The target is a peptidase from Actinomycetota, possibly a single domain of a larger protein. Its partner here was an 84-residue minibinder, varied by a script.

Target sequence: MINLALDHVPYESCGLFAGPPGSMYVDTFFPIENVAPPERRREIYTLDGVGQLDAEKSADAAGSSILGVMHSHTHTLAYPSPTDVADAARFDEFGVWVFLIVSLEHPEPYMRAFRIRDAVIKEVPVAVEPG

Starting binder: MLRDLPPPIQEALREDAREAGGEIEDVFLVPRRGRGLYAVMIVYVPPDYRLFVYIVDPEAGSPRMIADVPIDEEEAESFRRRYR

The site on the target spans a loop carrying E93, F94 and V96, the strand residues R115, R117 and K122 with nearby D118, a helix bearing D60, and a loop at G22. The starting binder met it with a sheet and its second helix, surrounding target F94 with V30, Y38, V40, V53, F79 and Y83.

Every effect described here rests on a score for a predicted interface, so neither structures nor outcomes were measured. Each candidate was built on the running best and compared with it, and all substitutions are in the binder.

## Candidate 1

R64→G with R82→H gave a far poorer predicted binder. R64, on the fourth strand, had formed a salt bridge with target D60, while R82, on the second helix, hydrogen-bonded to the backbone of target E93. The candidate could not be placed reliably, perhaps because neither replacement has arginine's reach or dependable charge.

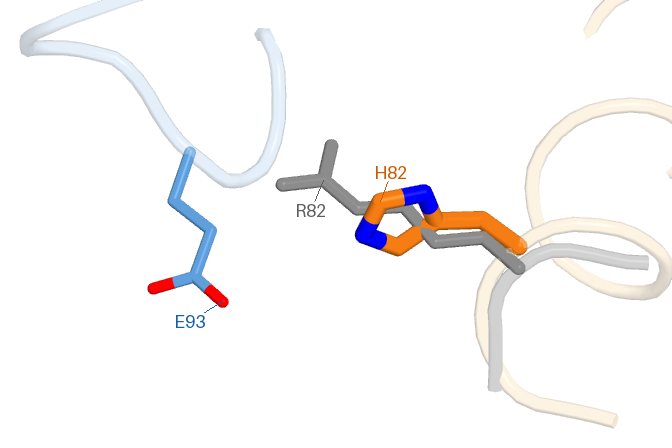
R82→H near target E93, overlaid on the earlier pose, with the old side chain gray, the new one orange and target residues blue. Here and below, any dashes link polar atoms that lie close in one sampled model; the description keeps to bonds found in a majority of the models.

## Candidate 2

With A67→Q and Y83→S, predicted affinity was much lower, and the binding mode became uncertain. A67 had rested against target V96, where glutamine may be too bulky. Serine also removed the ring that had touched target F94 and the long reach behind a hydrogen bond to E93.

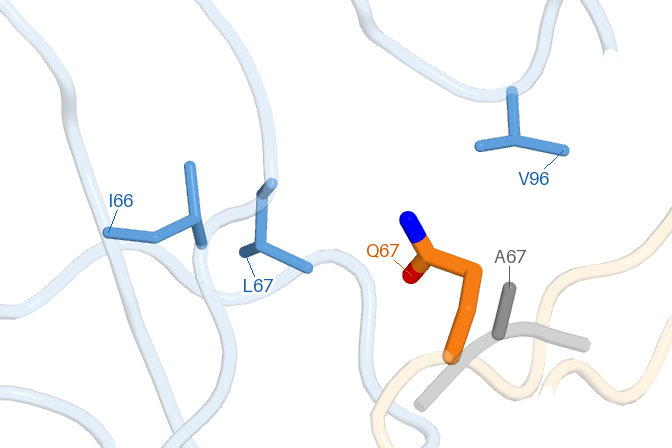
A67→Q with target I66, L67 and V96.

## Candidate 3

E75→F and R82→Y, both on the second helix, lowered predicted affinity. E75 had paired with target R117 and K122, and R82 with the E93 backbone. Rigid rings may fit poorly where flexible, charged chains had been, though no trustworthy pose emerged to show this.

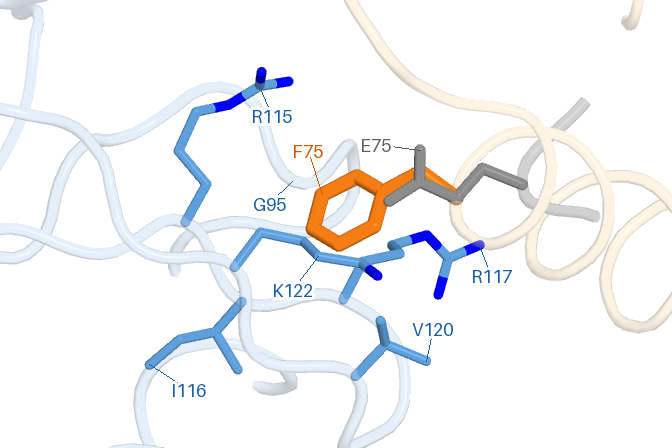
E75→F amid target residues including R115, R117 and K122.

## Candidate 4

G36→Q, M41→A and S62→T produced a better predicted binder, which became the running best. Positions 36 and 41 lie on the second strand and 62 in a loop, and none touched the target consistently before or after. Their contacts do not explain the gain, though an effect on the binder's own fold is possible.

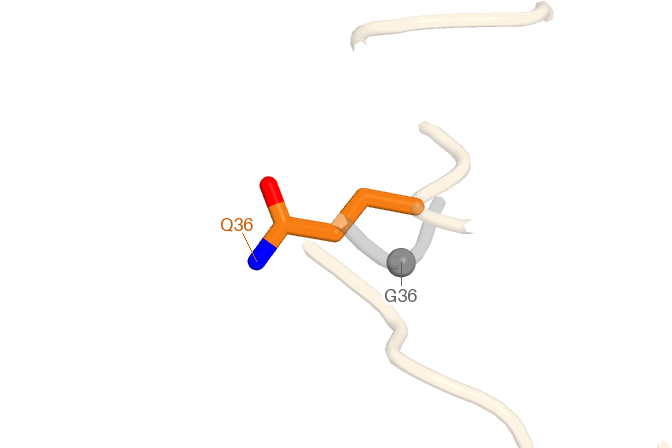
G36→Q, with no target residue close enough to draw.

## Candidate 5

Predicted affinity fell with Y38→F and E75→Q. Strand position 38 still lay against target F94 without its hydroxyl. Q75 touched and hydrogen-bonded to target R117 but lacked the salt bridges to R117 and K122. Either the missing charge or the missing hydroxyl could have been responsible.

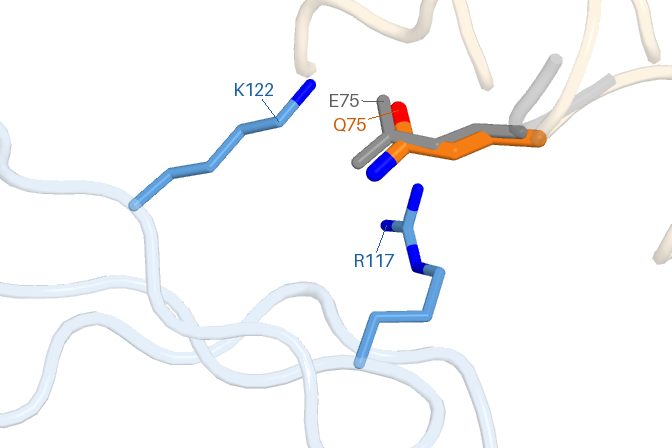
E75→Q beside target R117 and K122.

## Candidate 6

The helix substitutions F79→I and Y83→V made a poorer predicted binder. I79 touched target R117 instead of F94, while V83 lost hold of both F94 and E93. The backbone hydrogen bond from binder P70 to target R117 also vanished. Short, branched side chains apparently could not cover F94 as the rings had.

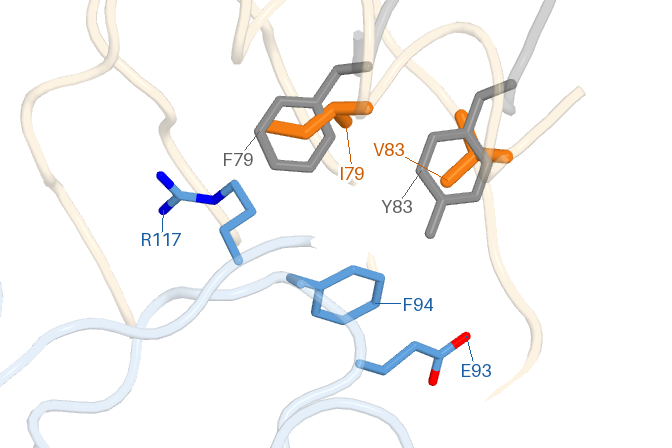
Y83→V and F79→I with target E93, F94 and R117.

## Candidate 7

Combining Y38→L, V53→L and I71→D sent predicted affinity far lower, leaving no dependable pose. Binder Y38 and V53 had lined the pocket for target F94, and I71, on the fourth strand, had grazed target R117. Reshaping the pocket may have spoiled its fit, or aspartate may have unsettled the strand.

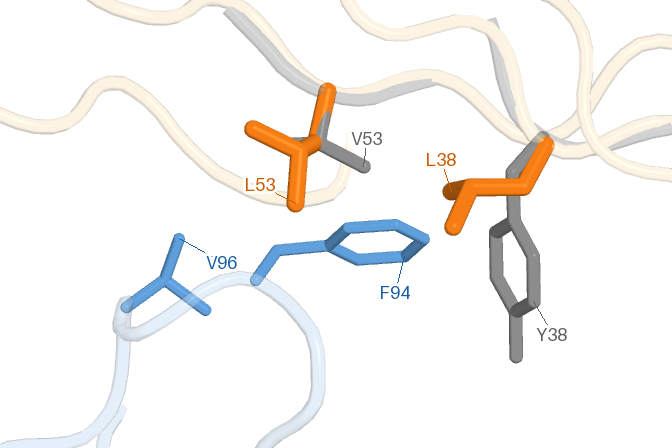
V53→L and Y38→L overlaid on the earlier pose, near target F94 and V96.

## Candidate 8

D68→N with R82→K left predicted affinity about the same, so neither was kept. N68, on the fourth strand, lay against target G22 as aspartate had. K82 preserved the hydrogen bond to the target's E93 backbone but lacked the D118 salt bridge that R82 made in the running best, suggesting that bridge was dispensable here.

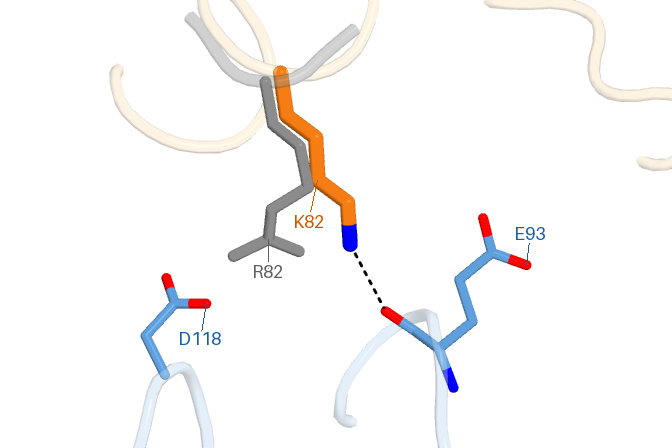
R82→K near target E93 and D118.

## Candidate 9

A poorer predicted binder came from Y38→V, V53→I and D68→S. The new residues kept their target partners, F94 for positions 38 and 53 and G22 for 68. Elsewhere, binder F79 gained contact with target R117, but V30 left F94, and the hydrogen bonds from binder P70 to R117 and Y83 to E93 disappeared. The altered pocket may have shifted the whole fit.

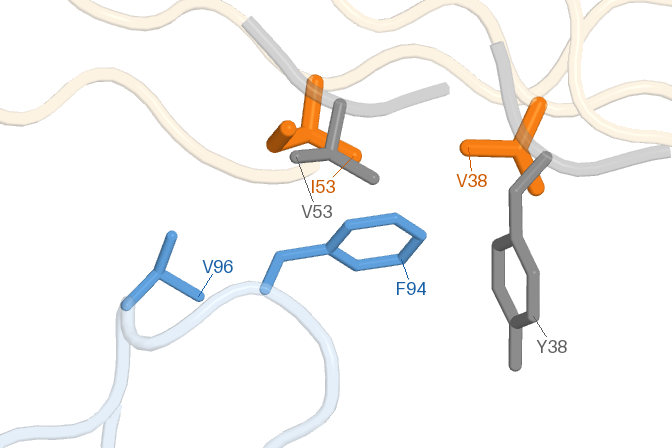
V53→I and Y38→V beside target F94 and V96.

## Candidate 10

L51→I and F79→Y made little difference to predicted affinity and were not retained. On the third strand, L51 had brushed target F94 and V96, whereas I51 brushed only V96. Y79 stayed against F94, added contact with target R117, and hydrogen-bonded to R117 and the F94 backbone. Binder Y83 lost its bond to E93, however, possibly offsetting those gains.

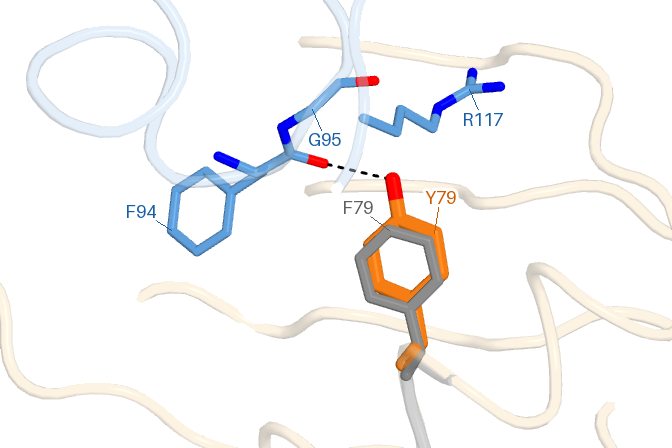
F79→Y with target F94, G95 and R117.

## Candidate 11

Predicted affinity dropped steeply with E75→S and R82→S. These helix positions had linked the binder to target R117, K122, E93 and D118. Serine is probably too short to reach those partners and favors helices less, which may explain why no convincing complex was modelled.

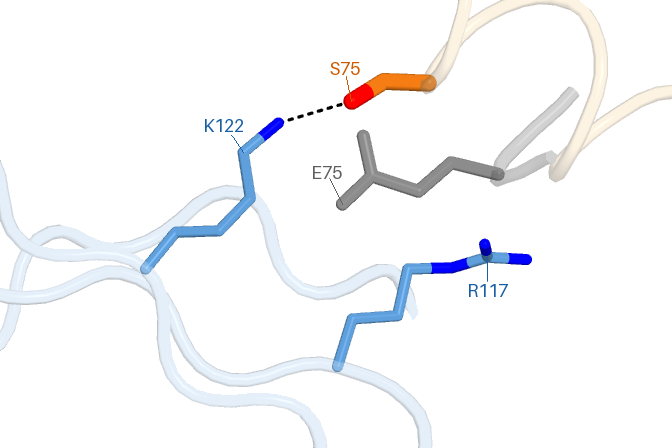
E75→S near target R117 and K122.

## Candidate 12

G61→E and I71→M raised predicted affinity, giving a new running best. Loop position 61 remained without a lasting target contact, and M71 only grazed target R117, as isoleucine had. Binder L51, however, now settled against target F94. A snugger pocket may have helped, but neither substitution can be credited alone.

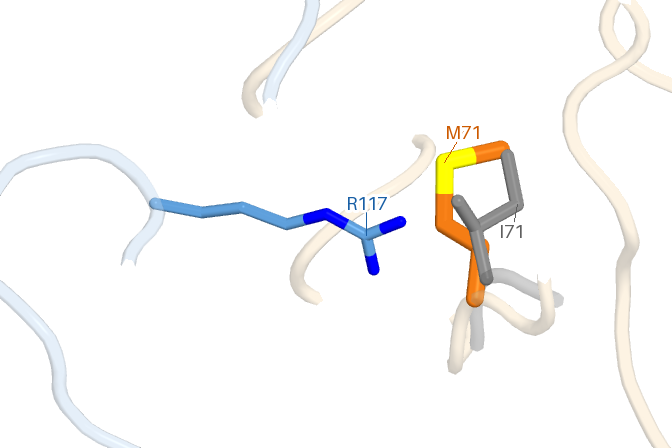
I71→M beside target R117.

## Candidate 13

With D68→N and E75→L, the design was a better predicted binder, and both were carried forward. N68 still touched target G22. L75 gave up the salt bridges to target R117 and K122 but stayed against R117, plausibly along the hydrocarbon part of its side chain. Since D68→N had appeared in the neutral candidate 8, leucine is the likelier contributor, although it was never tested alone.

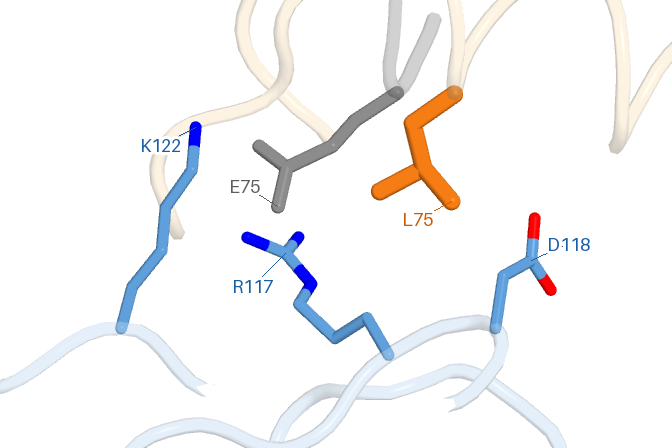
E75→L with target R117, D118 and K122.

## Candidate 14

R33→Q with V69→A yielded a much poorer predicted binder. In the running best, R33 on the first strand lay against target L53 and formed a salt bridge with E56, and glutamine kept neither contact. On the fourth strand, A69 still touched target V96 but no longer reached R115, probably leaving a gap that valine had filled.

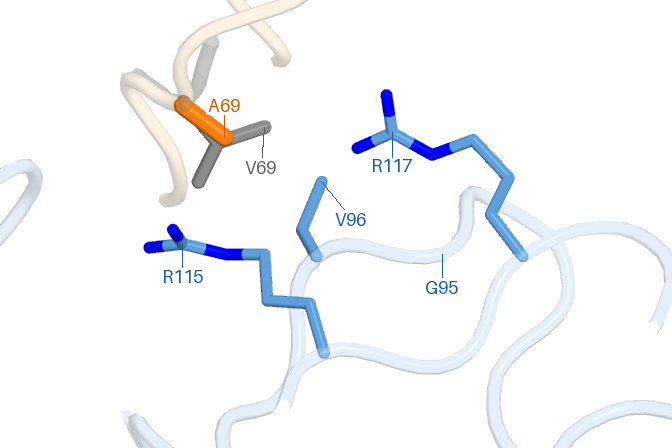
V69→A near target G95, V96, R115 and R117.

## Candidate 15

Predicted affinity was essentially unchanged by R32→K and R33→K, and the running best stood. R32 had skimmed target D60, and R33 had engaged target L53 and E56, but neither lysine made steady contact. Binder R82 also lost its bond to the E93 backbone. That R33's contacts were expendable points toward V69→A in candidate 14, though lysine, unlike glutamine, preserved the positive charge.

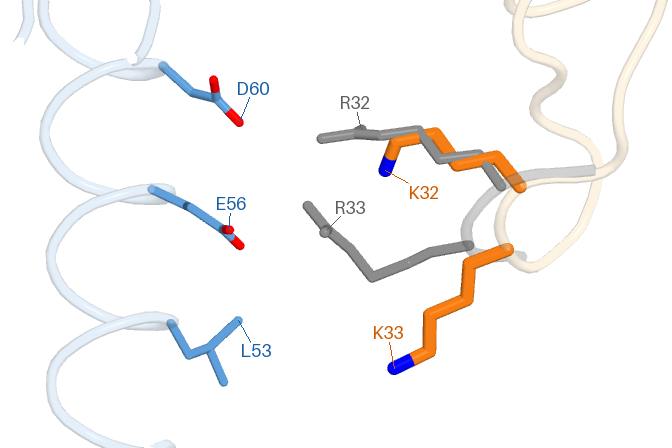
R33→K and R32→K with target L53, E56 and D60.

## Candidate 16

R64→E, M65→F and F79→D together made a far poorer predicted binder whose placement was unresolved. Glutamate at 64 would be expected to repel target D60, arginine's former partner. Aspartate at 79 would put a charge where a ring had covered target F94. M65 had only brushed target P21, G22 and S65, so its part is harder to judge.

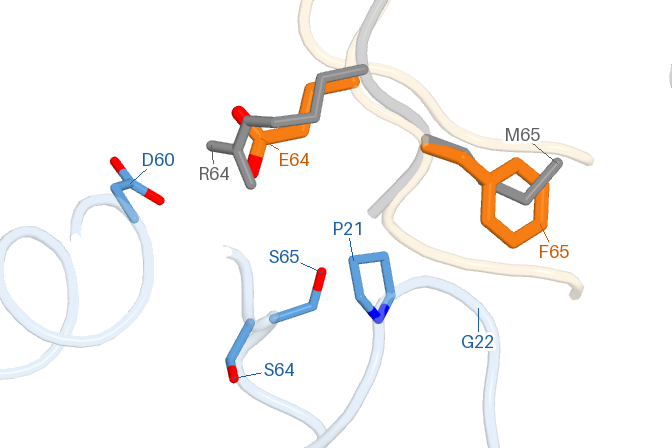
R64→E and M65→F overlaid on the earlier pose, near target P21, G22, D60, S64 and S65.

## Candidate 17

After M71→R and L75→I, predicted affinity was much lower, with no credible docking. M71 had lain at the edge of target R117, and L75 directly against it. An arginine there could repel R117, while isoleucine branches closer to the backbone than leucine and may suit this helix position less well.

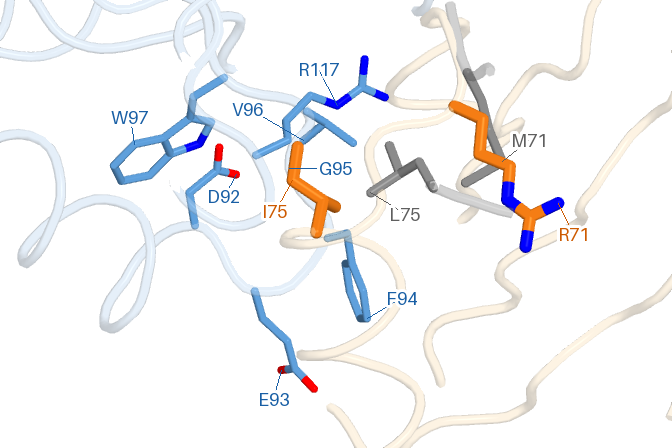
L75→I and M71→R overlaid on the earlier pose, with target residues D92 through W97 and R117.

## Candidate 18

L51→Y and P70→A resulted in a far poorer predicted binder, and its orientation was uncertain. L51 had sat against target F94, where tyrosine may overfill the pocket. P70 had hydrogen-bonded to target R117 through its backbone. Alanine could do likewise, but lacks the rigidity that may have positioned the fourth strand.

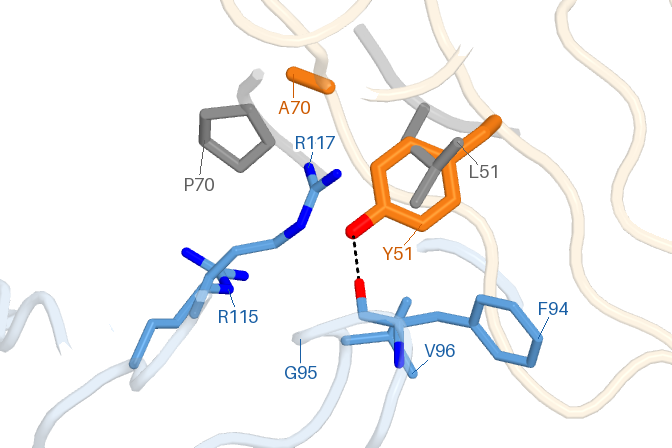
L51→Y and P70→A with target F94, G95, V96, R115 and R117.

## What this target wants

The best design overall was candidate 13, carrying G36→Q, M41→A, G61→E, S62→T, D68→N, I71→M and E75→L. It was a far better predicted binder than the start, with a confidently modelled interface.

Final binder: MLRDLPPPIQEALREDAREAGGEIEDVFLVPRRGRQLYAVAIVYVPPDYRLFVYIVDPEAETPRMIANVPMDEELAESFRRRYR

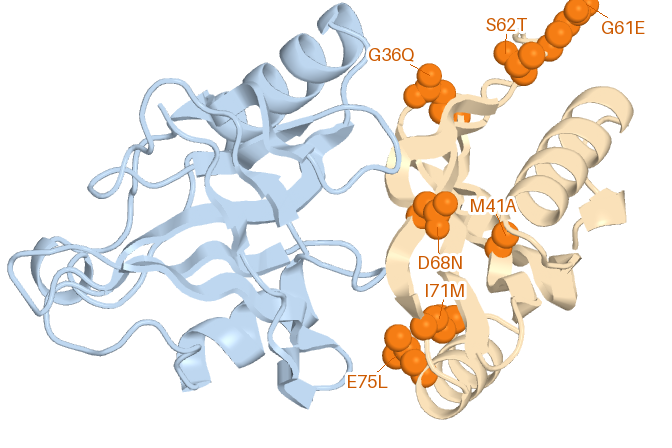
The final complex, with the target pale blue, the binder pale orange and side chains that differ from the start as orange spheres.

The predictions favor a close-fitting hydrophobic pocket for target F94, built from binder V30, Y38, V40, L51 and V53 and covered by aromatic rings at 79 and 83. Either phenylalanine or tyrosine appeared acceptable at 79. Along the fourth strand, they favor small A67 against target V96, V69 against V96 and R115, and P70 offering its backbone to R117. Leucine at 75 suited R117 without needing an opposite charge.

Around the rim, the preferred pattern was binder R64 facing target D60, D72 facing K122, S78 facing D118, and a long, positive side chain at 82 reaching toward E93. Positions away from the target also appeared to matter.

Because substitutions came in groups, the warnings are inferences. The predictions argue against shrinking, crowding or charging the F94 pocket, trimming V69, removing the positive charge at 64 or 82, and placing a new positive charge beside target R117.